# Tuning a nanobody against an acyl-CoA thioesterase

The target is an acyl-CoA thioesterase from Roseitalea porphyridii: MPDAAPSPRSADFPHHVVERLRFGDTDQQGHINNAVFATLFESGRVAFLYDVDKGLPPAGSQFVIAQLTIRFLGEMRFPGEVIVASGVSRIGNSSVTLSQALFVGDACTATADSVIVLTDLESRRSTPLTASVRAHFEVLAIEA

The starting nanobody, numbered sequentially along its chain, is: EVQLVESGGGLVQAGGSLRLSCVASGITFNLDGAAWYRQPPGNERDWVATISKKEIFYADSVKGRFTVSRDNAKNTLYLQMNSLEPEDTATYYCWDYFRKIWGQGTLVTVSS

The two are predicted to dock like this:
């Protein structure tokens, strides 16, 4: 396998959110704490998953995160901005896999993969994605 | 700043047809990520159709009667509505997935 696989580029993703790095998120060495990376990725996911005007999540259901994997590639420091890039890498029957990355300038500082499951609120079991949800995720799919 | 403007709404008899247009002003409307929604009087906004890069998706209630198309040269999204029913009465909105903006809406009234 190639050990030097190219890092993701911001342009590879269809969706971007800009977040401002905060002094309170730093450790004693001035680096953004690793736990904060998950919060930054979450802000990107919220933009995908919640929109009342589009019925997201569908009535009677909820999106539930089943898995989050973060790969830490570089440090981030206060002050500055970070771009949270997001896209859909796989659409399953009841789930979607999101691929995300963090950018400071052109530098990719982390990547994440998450599995999100559409869950029926009454039964608490997974439920198939609706046609509108599939269409939404298809528009926001990562190209190539 | 980008704005979306729908047009082509009006009053039509059941069984009739209308074509709606959605034109973006400013920079390019991304017609690979756009949708039509509708809001019946006194109700929530319902999904009608979505056009992606590879595929066009339709709500079950309009499948076979409505067709989405685009004209990239005119920066315009279309909704051809055939075999209209009174239940299709709504304000129709276009949506840009990438810029996350709605149009102002165009009213379609289908009389029996």
């Amino acid at each position: 396998m190639p050990d030097a696989a190219p890092s993701p580029r911001s342009a590879d993703f269809p969706h971007h959110v800009v977040e401002r790095l905060r002094f309170g998120d730093t450790d004693q060495q001035g680096h953004i704490n690793n736990a904060v990376f998950a919060t930054l990725f979450e802000s990107g996911r919220v933009a995908f998953l919640y929109d009342v005007d589009k019925g997201l999540p569908p009535a009677g259901s909820q999106f539930v995160i089943a898995q989050l994997t973060i790969r830490f590639l570089g440090e981030m420091r206060f002050p500055g901005e970070v771009i949270v890039a997001s896209g859909v890498s796989r659409i399953g029957n009841s789930s979607v896999t999101l691929s995300q990355a963090l950018f400071v300038g052109d530098a990719c500082t982390a990547t994440a993969d998450s599995v999100i499951v559409l869950t029926d609120l009454e039964s608490r079991r997974s439920t198939p994605l609706t046609a509108s949800v599939r269409a939404h995720f298809e528009v926001l799919a990562i190209e190539a | 700043e980008v704005q979306l403007v729908e047009s082509g709404g009006g009053l039509v008899q059941a069984g009739g047809s209308l074509r709606l247009s959605c034109v973006a002003s400013g920079i390019t409307f991304n017609l690979d990520g756009a949708a039509w929604y509708r809001q019946p009087p006194g109700n929530e906004r319902d999904w009608v159709a979505t056009i992606s890069k590879k595929e066009i998706f339709y709500a079950d209630s309009v499948k076979g009667r409505f067709t989405v198309s685009r004209d990239n040269a005119k920066n315009t999204l279309y909704l051809q509505m055939n075999s209209l029913e009174p239940e299709d009465t709504a304000t129709y909105y276009c949506w840009d997935y990438f810029r996350k903006i709605w149009g102002q809406g165009t009213l379609v009234t289908v009389s029996s």

All structures and binding outcomes here are computed, and none is measured.

## Trial 1

How would you describe the impact of Asp32 to Asn (CDR1) and Trp95 to Asp (CDR3) on binding?

Result: Positive, by prediction; this variant becomes the reference. Trp95 only leans against target Lys54, whereas Asp95 forms a salt bridge with it, plausibly a better match for its charge. Binder Trp102 also gains a hydrogen bond to target Asp53. Position 32 stays marginal.

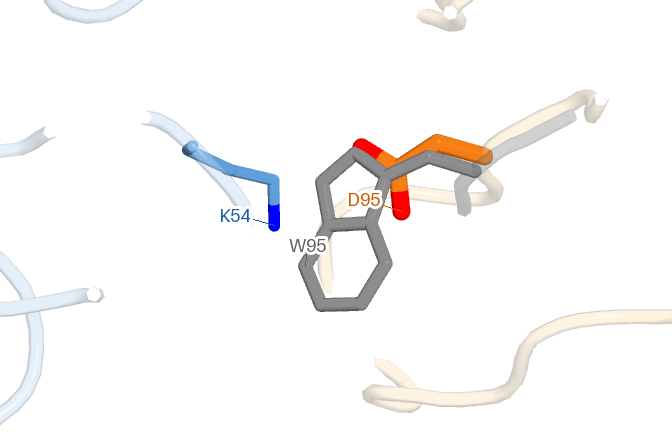
Trp95 to Asp beside target Lys54, with the old side chain gray, the new one orange and target residues blue. In every panel, a dashed line is a polar contact in that particular model; some don't hold up in repeat predictions, and the text doesn't count them.

## Trial 2

Do Asn32 to Leu and Asp95 to Glu raise, lower or preserve binding?

Result: They lower predicted binding and are discarded. Glu95 still pairs with target Lys54, so charge alone does not settle the outcome. Leu32 makes no lasting contact, and binder Trp102 loses its hydrogen bond.

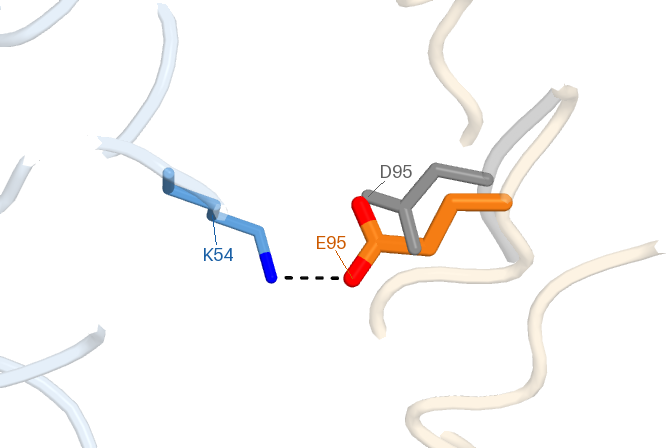
Asp95 to Glu beside target Lys54.

## Trial 3

What are Ser52 to Thr and Glu55 to Arg (CDR2), with Phe98 to Asn (CDR3), likely to do to binding?

Result: Likely enhance it, the prediction says; all three enter the reference. Thr52 adds a hydrogen bond to target Glu138, and Arg55 salt-bridges that same acid where Glu55 made no stable contact. These gains may outweigh the loss of Phe98's contacts with target Val139 and Leu140.

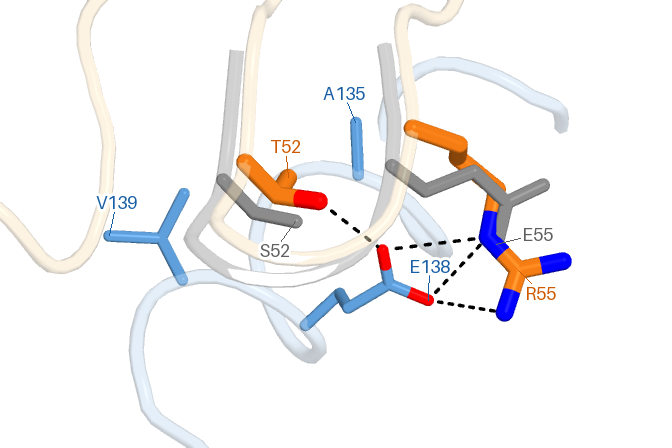
Ser52 to Thr and Glu55 to Arg near target Ala135, Glu138 and Val139.

## Trial 4

Is the variant with Phe57 to Leu (CDR2) and Asp95 to Thr predicted to be the better binder?

Result: No, predicted worse, so neither is kept. Phe57 spans Arg134, Ala135 and Glu138 on a target helix, while the smaller Leu reaches only Ala135. Neutral Thr95 merely grazes target Lys54, giving up the salt bridge.

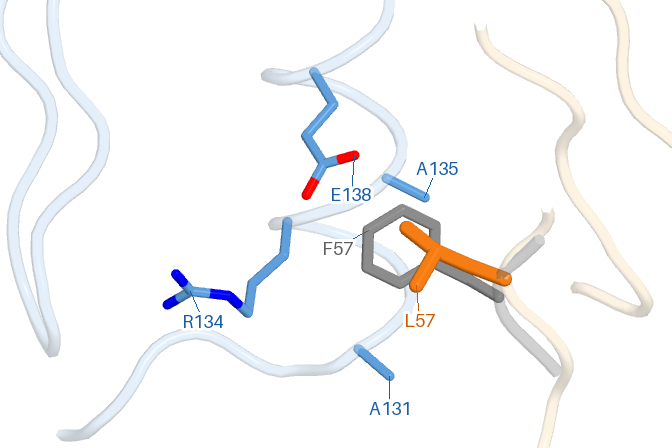
Phe57 to Leu beside target Ala131, Arg134, Ala135 and Glu138.

## Trial 5

Phe29 to Ser (CDR1) and Phe57 to Trp: keep or toss?

Result: Keep; predicted binding improves, making this the reference. Trp57 extends Phe's coverage to target Ala131 and adds a hydrogen bond to Glu138, something its ring NH allows. Binder Tyr97 gains a hydrogen bond to target His136. Neither residue at 29 engages the target, making Trp57 the likelier cause.

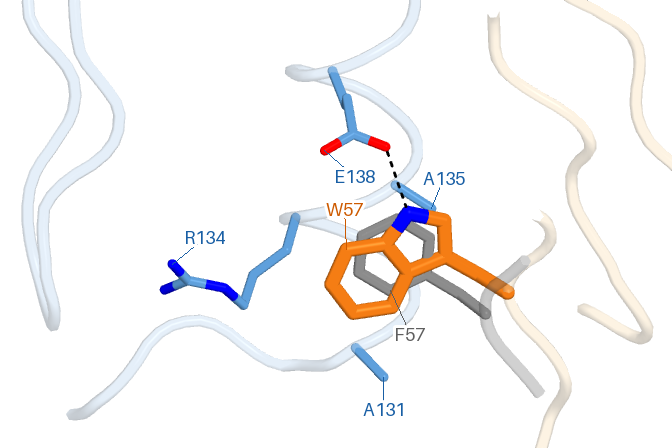
Phe57 to Trp beside target Ala131, Arg134, Ala135 and Glu138.

## Trial 6

How do the binder substitutions Lys54 to Arg and Arg55 to Lys (CDR2), with Tyr97 to Arg (CDR3), affect binding?

Result: Very negatively, by prediction; the reference stands. Arg54 takes over the salt bridge to target Glu138 as Lys55 disengages, but binder Thr52 loses its hydrogen bond there. Arg97 touches target Pro14 and Val139 yet abandons His136, which may favor Tyr's ring and hydroxyl.

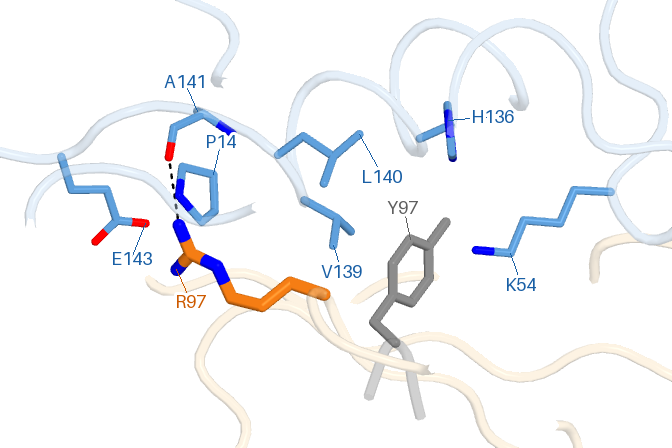
Tyr97 to Arg near target Pro14, Lys54, His136 and Val139.

## Trial 7

Do Thr52 to Lys and Trp57 to Tyr raise, lower or preserve binding?

Result: They lower modelled binding and are dropped. Lys52 trades the hydrogen bond with target Glu138 for one to Val139's backbone, and salt-bridges Glu143, which binder Lys53 relinquishes. Tyr57 touches only Glu138. The new polar contacts apparently cannot offset these losses.

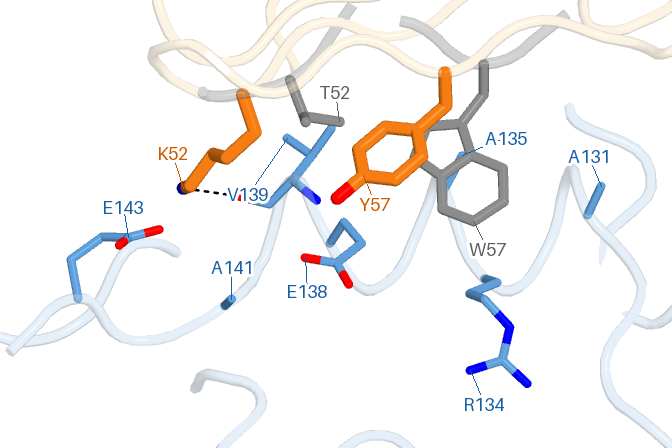
Thr52 to Lys and Trp57 to Tyr near target Ala135, Glu138, Val139 and Glu143.

## Trial 8

What are Trp57 to Gln and Lys100 to Arg (CDR3) likely to do to binding?

Result: Diminish it sharply, the prediction says; neither is retained. Gln57 still hydrogen-bonds to target Glu138 but leaves Ala131 and Arg134, suggesting that Trp's broad surface matters. Binder Thr52 loses its hydrogen bond too. Position 100 goes from brushing target Ala47 to no persistent contact.

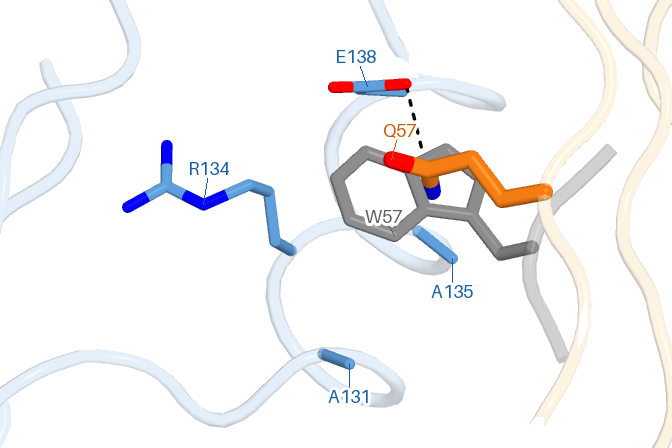
Trp57 to Gln beside target Ala131, Arg134, Ala135 and Glu138.

## Trial 9

Is the variant with Asn32 to Asp, Thr52 to Ser and Trp57 to Phe predicted to bind better?

Result: No, predicted worse, and the reference holds. These reversions remove the hydrogen bonds from positions 52 and 57 to target Glu138. Phe57 also falls short of target Ala131, and Asp32 lacks the contact Asn32 now makes with Val139.

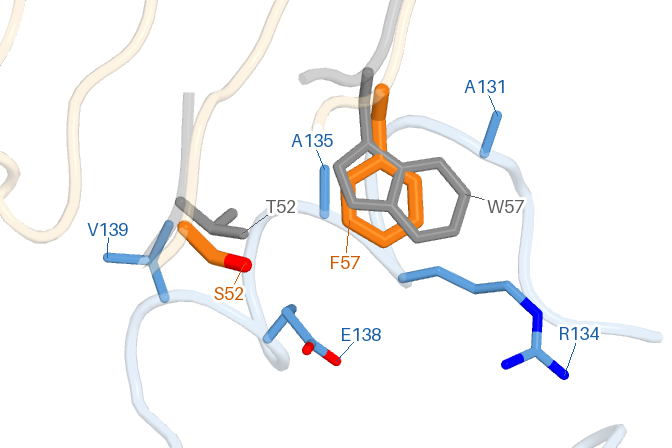
Trp57 to Phe and Thr52 to Ser near target Ala131, Ala135, Glu138 and Val139.

## Trial 10

Asp95 to Asn and Tyr97 to Asn: keep or toss?

Result: Toss; predicted binding worsens. Asn95 replaces the salt bridge to target Lys54 with a neutral hydrogen bond. Asn97 still touches target His136 and Val139 but loses Tyr's hydrogen bond to His136. Either loss could be responsible.

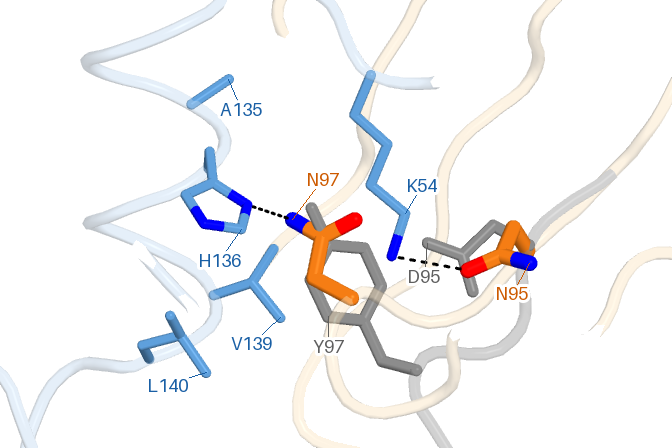
Asp95 to Asn and Tyr97 to Asn near target Lys54, His136 and Val139.

## Trial 11

How would you describe the impact of Ile51 to Leu and Lys53 to Arg, both in CDR2?

Result: Negligible, by prediction, so the reference is unchanged. Arg53 preserves the salt bridge to Glu143 in a target loop, and Leu51 skims target Val139 as Ile does. Both substitutions conserve the chemistry, which probably explains the tie.

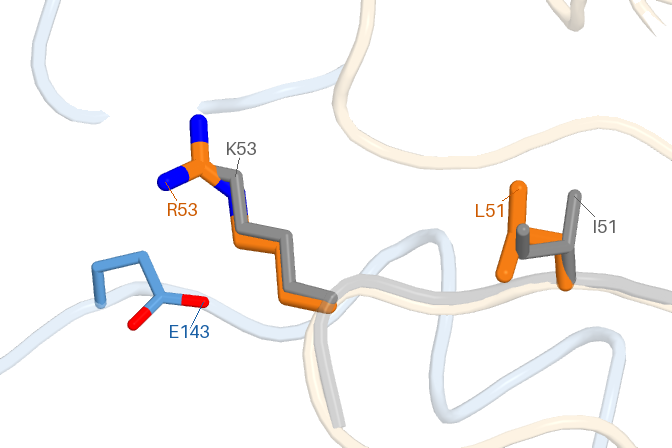
Lys53 to Arg and Ile51 to Leu, with target Glu143.

## Trial 12

Do Asn32 to Ser and Thr50 to Asp (CDR2) raise, lower or preserve binding?

Result: They greatly lower predicted binding and are set aside. In the reference, Asn32 meets target Val139 and Thr50 meets Ala135. A charge against that nonpolar alanine could be costly, but the variant has no reliable modelled placement, so contacts cannot explain the result.

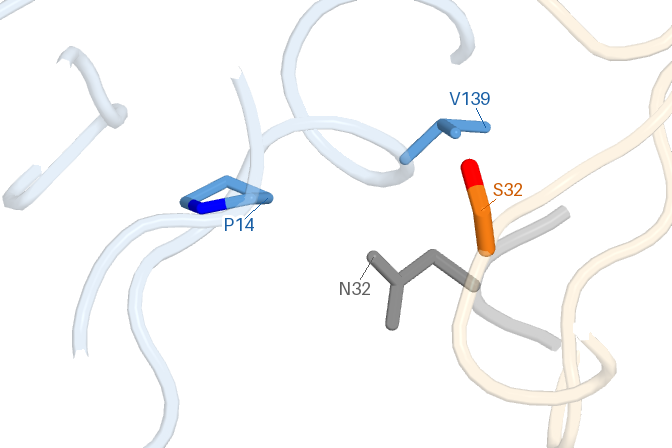
Asn32 to Ser near target Pro14 and Val139, with the variant overlaid on the earlier design's pose.

## Trial 13

What are Asn32 to Asp and Trp57 to Phe likely to do to binding?

Result: Likely diminish it, the prediction says; both are discarded. Asp32 leaves target Val139, while Phe57 retains only Ala135 and Glu138, without the hydrogen bond. This pair fares worse even with binder Thr52 intact, so Trial 9's decline need not depend on Ser52.

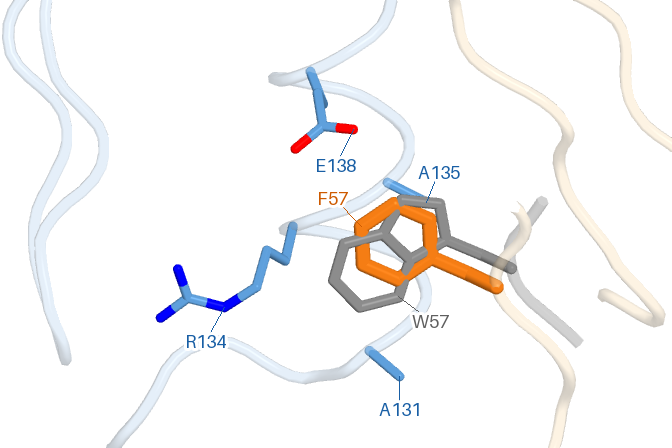
Trp57 to Phe beside target Ala131, Arg134, Ala135 and Glu138.

## Trial 14

Is the variant with Thr52 to Pro and Asp95 to Met predicted to bind better?

Result: No, predicted far worse, and it is dropped. Pro52 rests against target Ala135, Glu138 and Val139 but has no hydroxyl to offer Glu138. Met95 lies along target Lys54 without balancing its charge. Gains elsewhere, including a salt bridge from binder Lys100 to target Asp51, apparently fail to compensate.

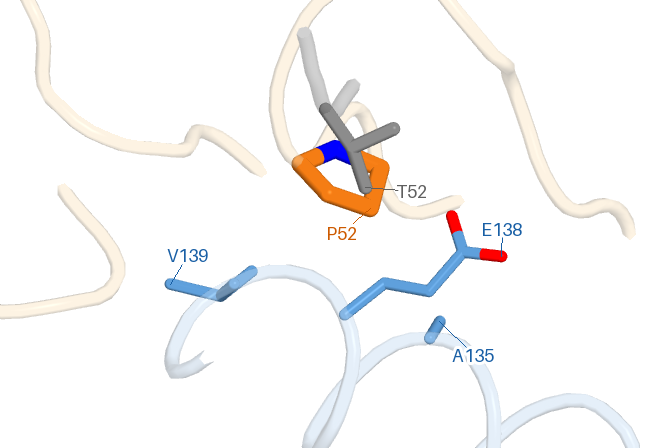
Thr52 to Pro beside target Ala135, Glu138 and Val139.

## Trial 15

Arg55 to Gly and Tyr97 to His: keep or toss?

Result: Toss; predicted binding worsens greatly. Gly55 has no side chain to salt-bridge target Glu138, and binder Thr52's hydrogen bond goes too. His97 stays against target His136 and Val139 but hydrogen-bonds to target Lys54 instead of His136. Weakening the Glu138 network is a plausible cause.

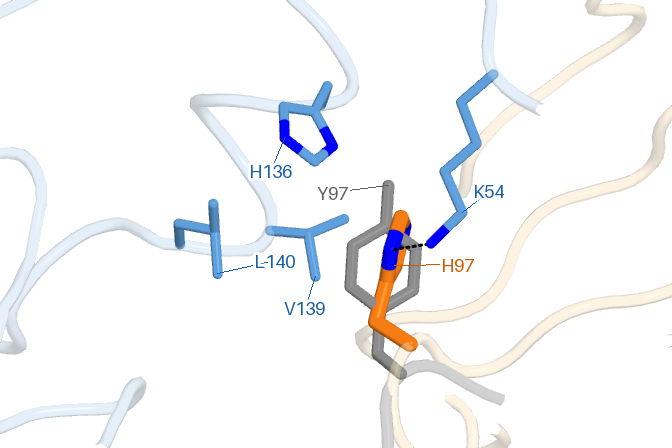
Tyr97 to His near target Lys54, His136, Val139 and Leu140.

## What this target wants

The best design comes from Trial 5 and is predicted to bind far better than the start, with a confidently modelled interface: EVQLVESGGGLVQAGGSLRLSCVASGITSNLNGAAWYRQPPGNERDWVATITKKRIWYADSVKGRFTVSRDNAKNTLYLQMNSLEPEDTATYYCDDYNRKIWGQGTLVTVSS

It carries Phe29 to Ser, Asp32 to Asn, Ser52 to Thr, Glu55 to Arg, Phe57 to Trp, Trp95 to Asp and Phe98 to Asn.

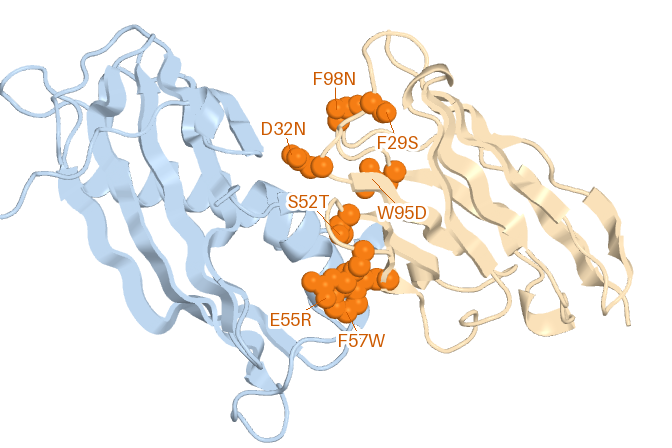
The final complex, with the target pale blue, the binder pale orange and side chains that differ from the start as orange spheres.

Because substitutions arrive in groups, individual roles are inferred. The predictions favor a CDR2 that surrounds target Glu138, with Thr52's hydroxyl, Arg55's positive charge and Trp57's large hydrogen-bonding ring, which also covers the helix at Ala131, Arg134 and Ala135. At binder position 53, either Lys or Arg suits target Glu143.

In CDR3, they favor a short acid, Asp95, against target Lys54, and Tyr97 against His136 and Val139. Binder Asn32 and Thr50 supply neutral contacts with target Val139 and Ala135, while framework Tyr37, Arg45, Trp47 and Trp102 support the interface.

The predictions argue against shrinking binder position 57, neutralizing or lengthening 95, replacing Tyr97, placing an acid at 50, or trading the Glu138 network for contacts elsewhere.